# Side-chain replacements in a minibinder against a TonB C-terminal domain-containing protein

The target was a TonB C-terminal domain-containing protein from Gammaproteobacteria.

Target sequence: MAQVKQSRKKRDRYMATLLARIESKKHYPAAARRGNVQGRIGVSFTMACNGAISNLRVNKGHALLSRAAKSAVIAAKPLPKPPKGVKCPKKIRFTMSFRLNE

Starting binder sequence: MNLEEERFEFRIEIGGRRFRVIIIRRRRRDDDDDDDDDEEYYVFFYYRDDNGNYFKRDMHVTVFPA

All structures and effects on binding described here were predicted by computation, not measured.

## 1. Isoleucine 14 to tyrosine

Changing isoleucine 14 to tyrosine, in the binder's first strand, was predicted to be tolerated without benefit, so the starting design was kept. Isoleucine had rested against Ala20 and Arg21 of the target's helix. The longer tyrosine stayed with Arg21 but exchanged Ala20 for Ser24 and Lys25, apparently an even trade.

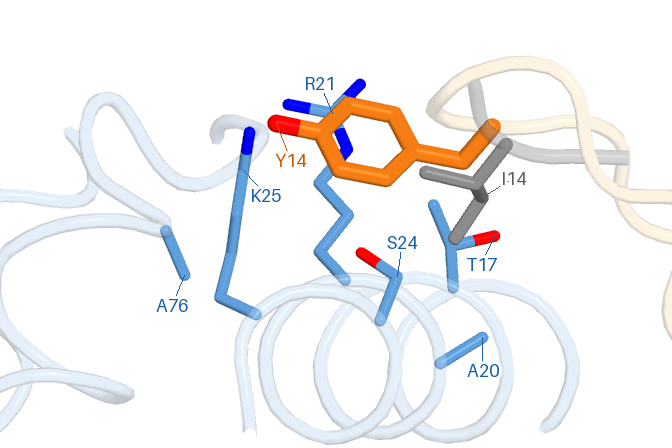
Isoleucine 14 (old side chain, gray) to tyrosine (new side chain, orange), with target residues including Ala20, Arg21, Ser24 and Lys25 in blue. Dashes in these pictures mark polar contacts in a single prediction; some don't hold up in repeat predictions, and the text doesn't count them.

## 2. Valine 61 to tryptophan

The calculation strongly disfavored valine 61 to tryptophan, in the binder's fourth strand. Valine had nestled against target Leu19 and Phe94, where the target's helix and strand formed a shared hydrophobic surface. With tryptophan, the binder could not be placed reliably on the target. The large indole ring probably had no room in a space suited to valine.

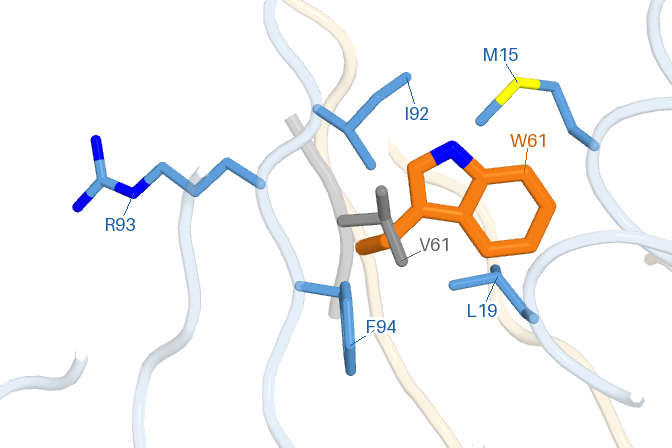
Valine 61 to tryptophan, with target Met15, Leu19, Ile92 and Phe94.

## 3. Phenylalanine 64 to tyrosine

The variant with phenylalanine 64 changed to tyrosine ranked level with the best design so far and was not kept. Both versions of this fourth-strand residue formed a backbone hydrogen bond with target Lys91 and lay against Lys91 and Arg93. The added hydroxyl was presumably easy to accommodate beside these flexible, charged side chains.

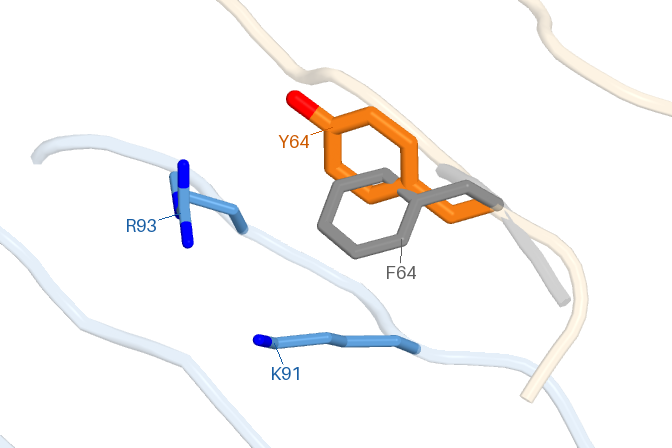
Phenylalanine 64 to tyrosine, with target Lys91 and Arg93.

## 4. Valine 63 to lysine

Valine 63 to lysine, also in the fourth strand, was predicted to diminish binding sharply. Valine had contacted target Lys90 and Ile92, whereas lysine only grazed Arg93. The neighboring binder Phe64 now met target Arg11 and Met15, and binder Ile23 lost Met15. A long, charged side chain at this nonpolar contact seems to have forced the interface to rearrange.

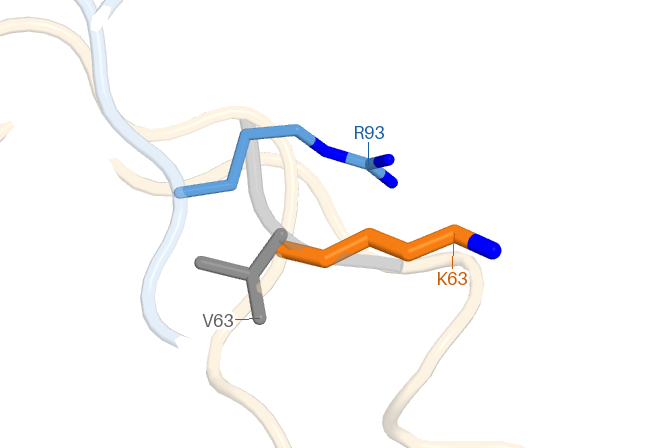
Valine 63 to lysine near target Arg93, with the old binder superimposed on the new pose.

## 5. Arginine 25 to glutamine

In the second strand, arginine 25 to glutamine was expected to hurt. Arginine had formed a salt bridge with target Asp12, although it also lay against the like-charged target Arg8. Glutamine offered only a hydrogen bond to the Asp12 backbone. Binder Phe10 and Ile12 also lost some of their hold on the helix. New contacts elsewhere, including a salt bridge from binder Glu39 to target Arg11, apparently did not compensate.

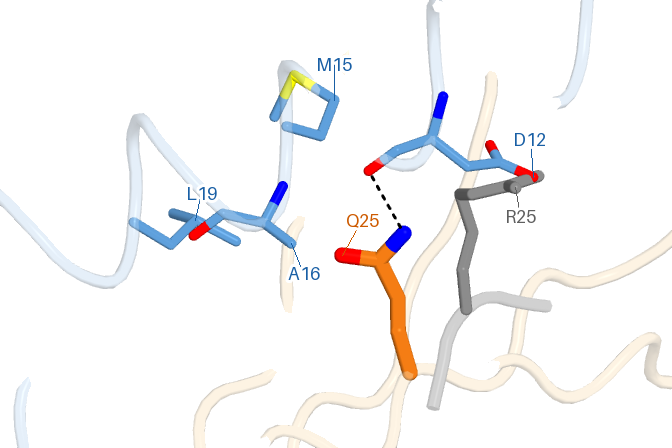
Arginine 25 to glutamine near target Asp12, Met15, Ala16 and Leu19, with the old binder superimposed on the new pose.

## 6. Isoleucine 12 to arginine

Isoleucine 12 to arginine, in the first strand, was predicted to be severely damaging. Isoleucine had covered target Ala16 and Thr17. Arginine hydrogen-bonded to Thr17 instead, while binder Phe10 came away from target Lys9, Asp12 and Arg13. The small side chains on this part of the helix likely suited a close hydrophobic partner better than a long, charged one.

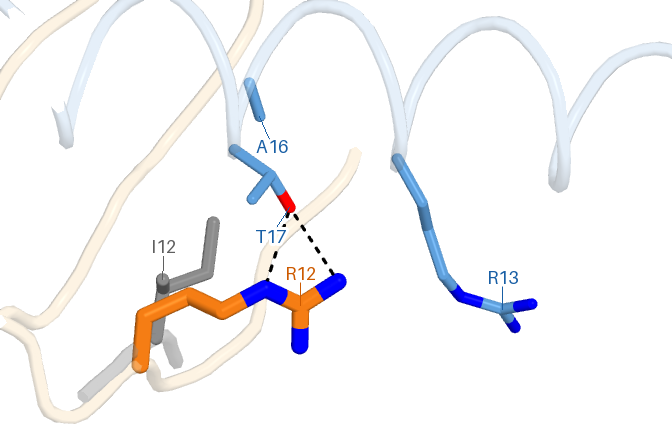
Isoleucine 12 to arginine, with target Arg13, Ala16 and Thr17.

## 7. Threonine 62 to glutamine

The calculation was indifferent to threonine 62 to glutamine, and threonine stayed. This fourth-strand position met target Arg93 through a hydrogen bond between backbones, which glutamine preserved. Strands pair through main-chain atoms, which may be why the side chain mattered little.

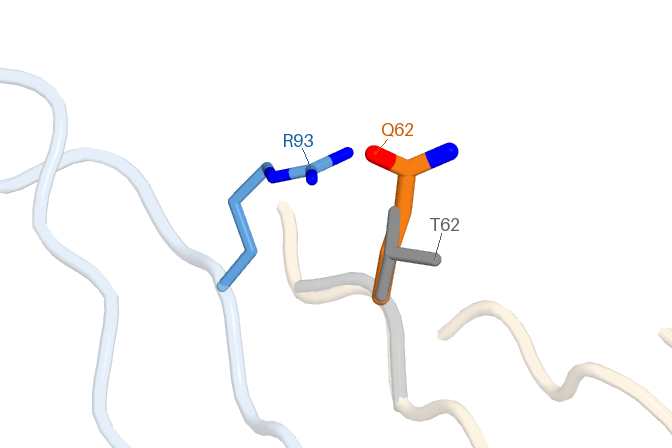
Threonine 62 to glutamine, with target Arg93.

## 8. Arginine 25 to glutamate

Arginine 25 to glutamate was predicted to boost binding, and this variant became the best design so far. Reversing the charge removed the like-charge pairing with target Arg8 and created a salt bridge with target Arg11. In exchange, the former partner Asp12 became a like-charged neighbor, and binder Ile23 lost target Met15 and Ala16.

Because neutral glutamine had ranked lower than arginine, simply removing the positive charge was unlikely to be the explanation. The position seemed to reward a charge that could pair with the helix, with a negative one better suited to the nearby arginines.

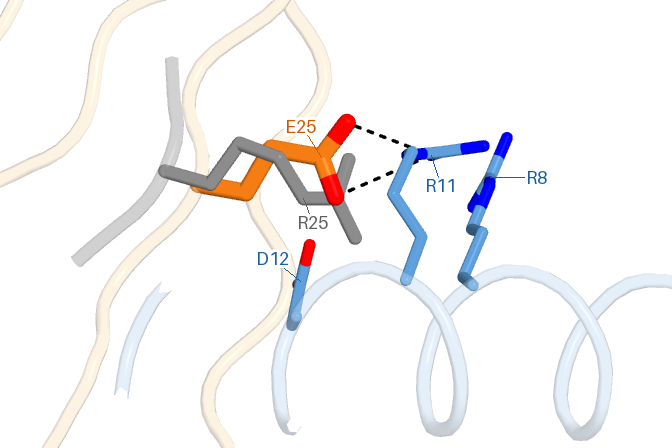
Arginine 25 to glutamate, with target Arg8, Arg11 and Asp12.

## 9. Phenylalanine 45 to tyrosine

Phenylalanine 45 to tyrosine, in the third strand, ranked far lower than the best design so far. Phenylalanine had sat against target Leu19 and Ala20, and the tyrosine variant gave no dependable model of the complex. A plausible cause was burial of the hydroxyl without space or a hydrogen-bond partner. The same replacement had been tolerated at binder position 64, where the surroundings were more polar.

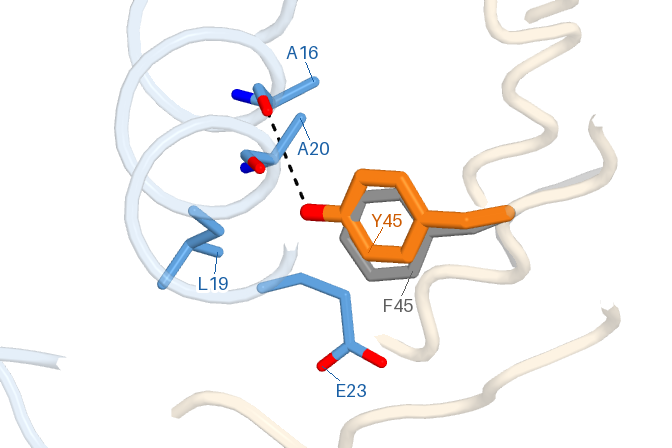
Phenylalanine 45 to tyrosine, with target Ala16, Leu19, Ala20 and Glu23.

## 10. Lysine 56 to arginine

Lysine 56 to arginine, in the fourth strand, was expected neither to help nor to hurt and was set aside. Either side chain merely brushed target Glu102. The salt bridge between binder Glu25 and target Arg11 disappeared in this model without evident cost, a caution against resting an explanation on a single predicted contact.

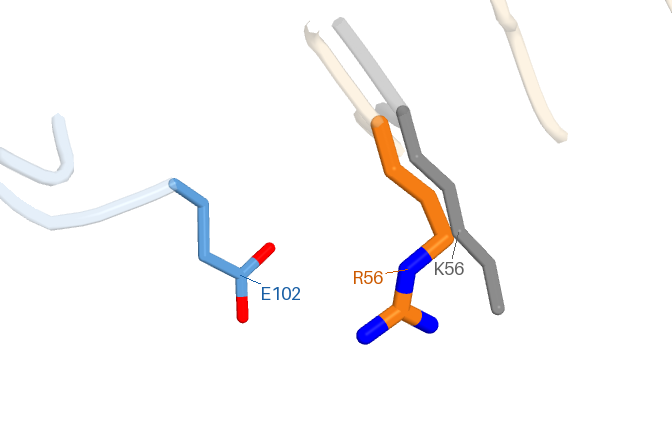
Lysine 56 to arginine, with target Glu102.

## 11. Glutamate 39 to glutamine

The calculation favored glutamate 39 to glutamine, in the third strand, and it joined Glu25 in the best design so far. Glutamate had formed salt bridges with target Arg11 and Lys90, whereas glutamine simply leaned against Arg11. Elsewhere, binder Asp37 gained a salt bridge with target Lys87, and binder Arg27 and Tyr41 came against target Arg8 and Asp12, respectively.

The local contacts alone did not explain the gain. With binder Glu25 already paired to Arg11, another acid nearby may have been unnecessary, and neutralizing it may have let the surrounding residues settle better.

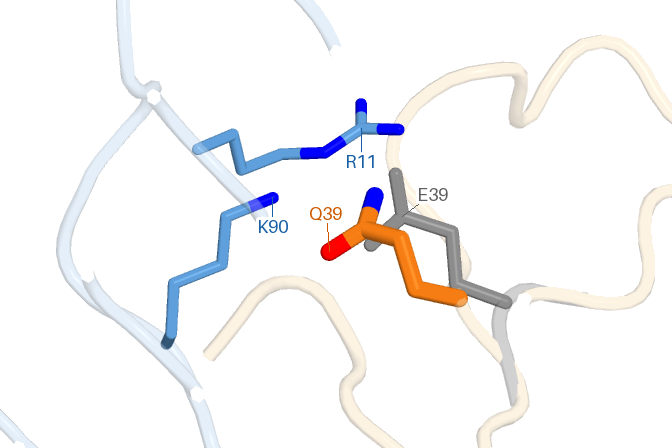
Glutamate 39 to glutamine, with target Arg11 and Lys90.

## 12. Threonine 62 to glutamate

Threonine 62 to glutamate left the ranking essentially unchanged and was not carried forward. Glutamate retained the backbone hydrogen bond to target Arg93 and added a salt bridge with it. Exposed ion pairs often repay little more than the cost of displacing water, which could explain why threonine, glutamine and glutamate all fared alike here.

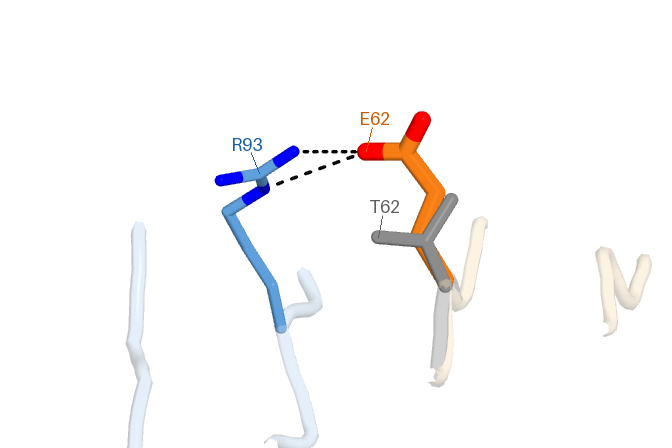
Threonine 62 to glutamate, with target Arg93.

## 13. Lysine 56 to arginine

Lysine 56 to arginine, now in the design containing Gln39, was again predicted to be neutral and was not kept. In this background, the lysine's backbone had hydrogen-bonded to target Arg99, while arginine made no consistent contact. That bond therefore seemed to contribute little.

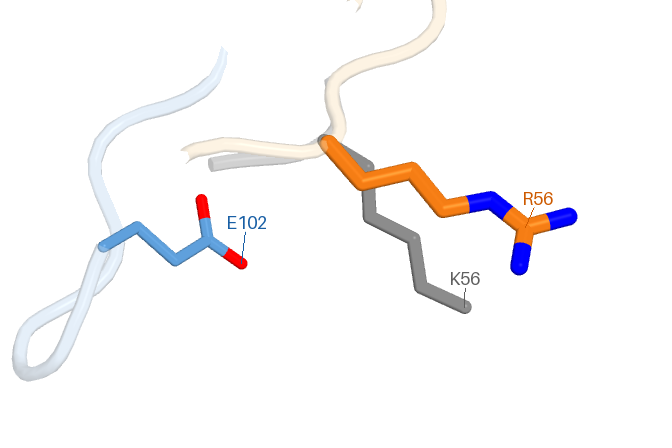
Lysine 56 to arginine, with target Glu102.

## 14. Phenylalanine 8 to arginine

In the first strand, phenylalanine 8 to arginine was predicted to be tolerated, but it did not displace the best design so far. The ring had touched target Lys5, Lys9 and Asp12. Arginine gave up Lys5, stayed against the others and formed a salt bridge with Asp12. Unlike binder position 12, this site faced charged residues, where an ion pair could plausibly make up for lost aromatic packing.

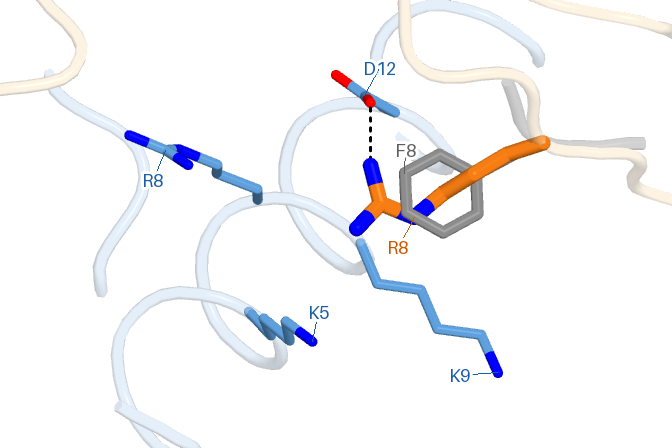
Binder phenylalanine 8 to arginine, with target Lys5, Arg8, Lys9 and Asp12.

## 15. Aspartate 58 to valine

Aspartate 58 to valine made no clear difference to predicted binding, and aspartate remained. Its salt bridges from the fourth strand to target Arg40 and Arg99 gave way to a glancing contact with Arg40. Either those bridges were worth little, or valine's preference for strands offset their loss.

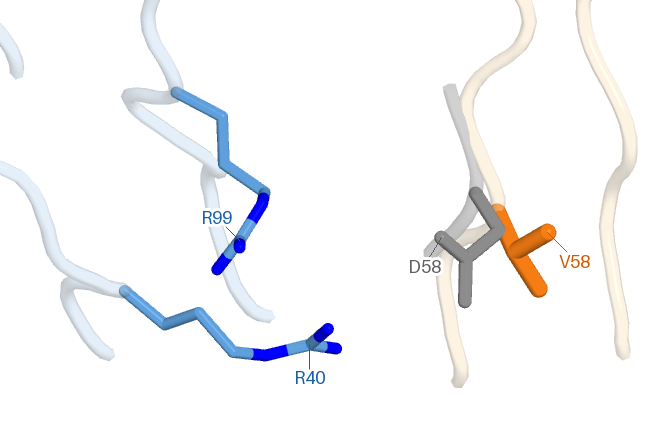
Aspartate 58 to valine, with target Arg40 and Arg99.

## 16. Glutamate 25 to tyrosine

Glutamate 25 to tyrosine was expected to hurt greatly. The salt bridge with target Arg11 vanished, and the ring lay against target Asp12 and Arg13. The binder shifted on the target, with its Phe8 and Phe10 both losing target Lys9. Like glutamine, tyrosine had no charge to pair with the helix, and its bulk probably added to the disturbance.

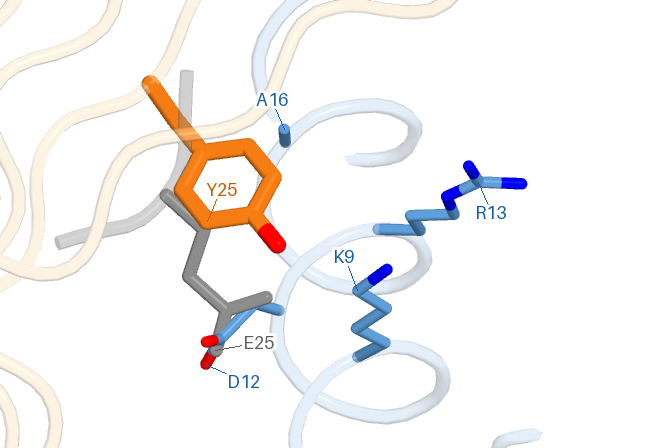
Glutamate 25 to tyrosine near target Lys9, Asp12, Arg13 and Ala16, with the old binder superimposed on the new pose.

## 17. Glutamate 6 to proline

Glutamate 6 to proline, in the first strand, was heavily disfavored by the calculation. Glutamate had touched target Lys5 and formed a salt bridge with target Arg8, but proline made no lasting contact. Farther away, binder Asp37 and Asp58 lost their bridges to target Lys87 and Arg40, respectively. Proline restricts the backbone and lacks an amide hydrogen, so it may have distorted the sheet, although this variant could not separate that effect from the loss of charge.

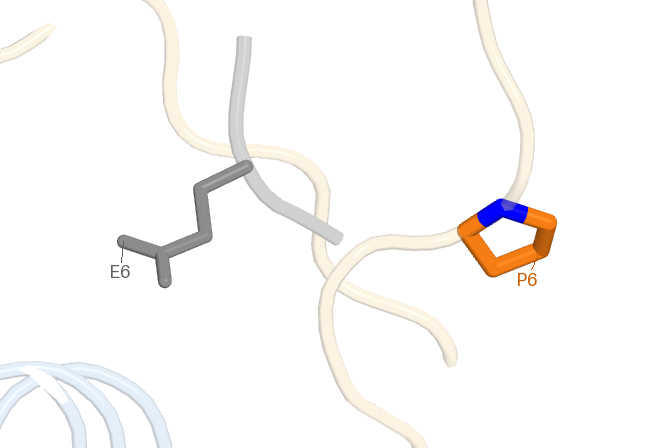
Glutamate 6 to proline, with the old binder superimposed on the new pose and no target residue near enough to draw.

## 18. Alanine 66 to valine

Alanine 66 to valine, at the binder's C-terminus, ranked about the same as the best design so far and was not adopted. Valine kept the backbone hydrogen bond to target Pro89 and the contacts with Pro89 and Lys90, and it also reached Lys91. The extra contact at the end of the chain apparently added little.

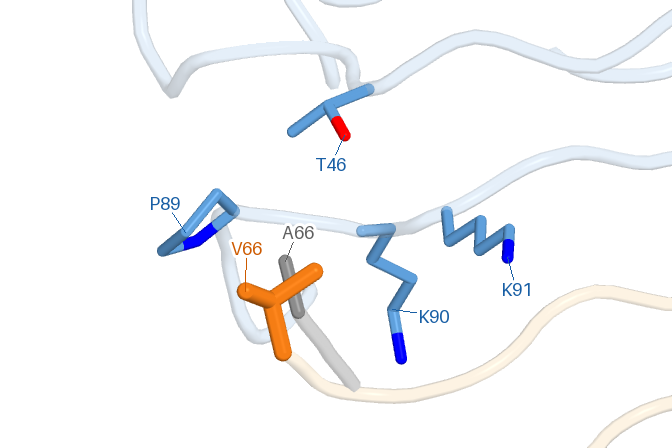
Alanine 66 to valine, with target Thr46, Pro89, Lys90 and Lys91.

## The final design

The best design overall carried two replacements, arginine 25 to glutamate and glutamate 39 to glutamine. It ranked far higher than the starting design, and its interface was predicted with confidence.

Final binder sequence: MNLEEERFEFRIEIGGRRFRVIIIERRRRDDDDDDDDDQEYYVFFYYRDDNGNYFKRDMHVTVFPA

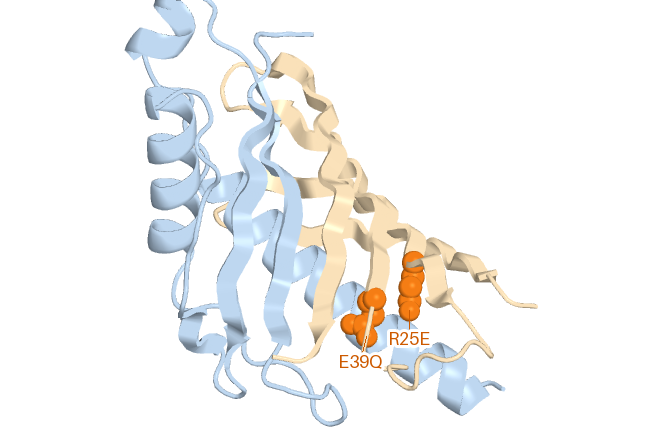
The whole final complex, with the target in pale blue, the binder in pale orange and the side chains of binder Glu25 and Gln39 as orange spheres.

## What this target wants from a binder

The predictions favored a sheet that laid hydrophobic side chains along the target's helix. Binder Ile12 covered target Ala16 and Thr17, Phe45 met Leu19 and Ala20, and Val61 spanned Leu19 and Phe94, with Val63 beside target Ile92. These binder positions appeared to need closely fitting nonpolar residues. A positive charge at 12 or 63, a hydroxyl at 45 and a bulky ring at 61 were all strongly disfavored.

Binder positions 62, 64 and 66 paired through their backbones with target Arg93, Lys91 and Pro89. The replacements tried there preserved that pairing and were tolerated, as were those at binder positions 8, 14, 56 and 58.

The predicted gains arose near target Arg8, Arg11 and Asp12, where the calculation preferred glutamate at binder position 25 and, alongside it, neutral glutamine at 39. It disfavored glutamine or tyrosine at 25, and proline in place of the first strand's Glu6. Overall, the predictions favored preserving the hydrophobic center and regular strands while tuning the charges around them, and an added salt bridge was no guarantee of a higher rank.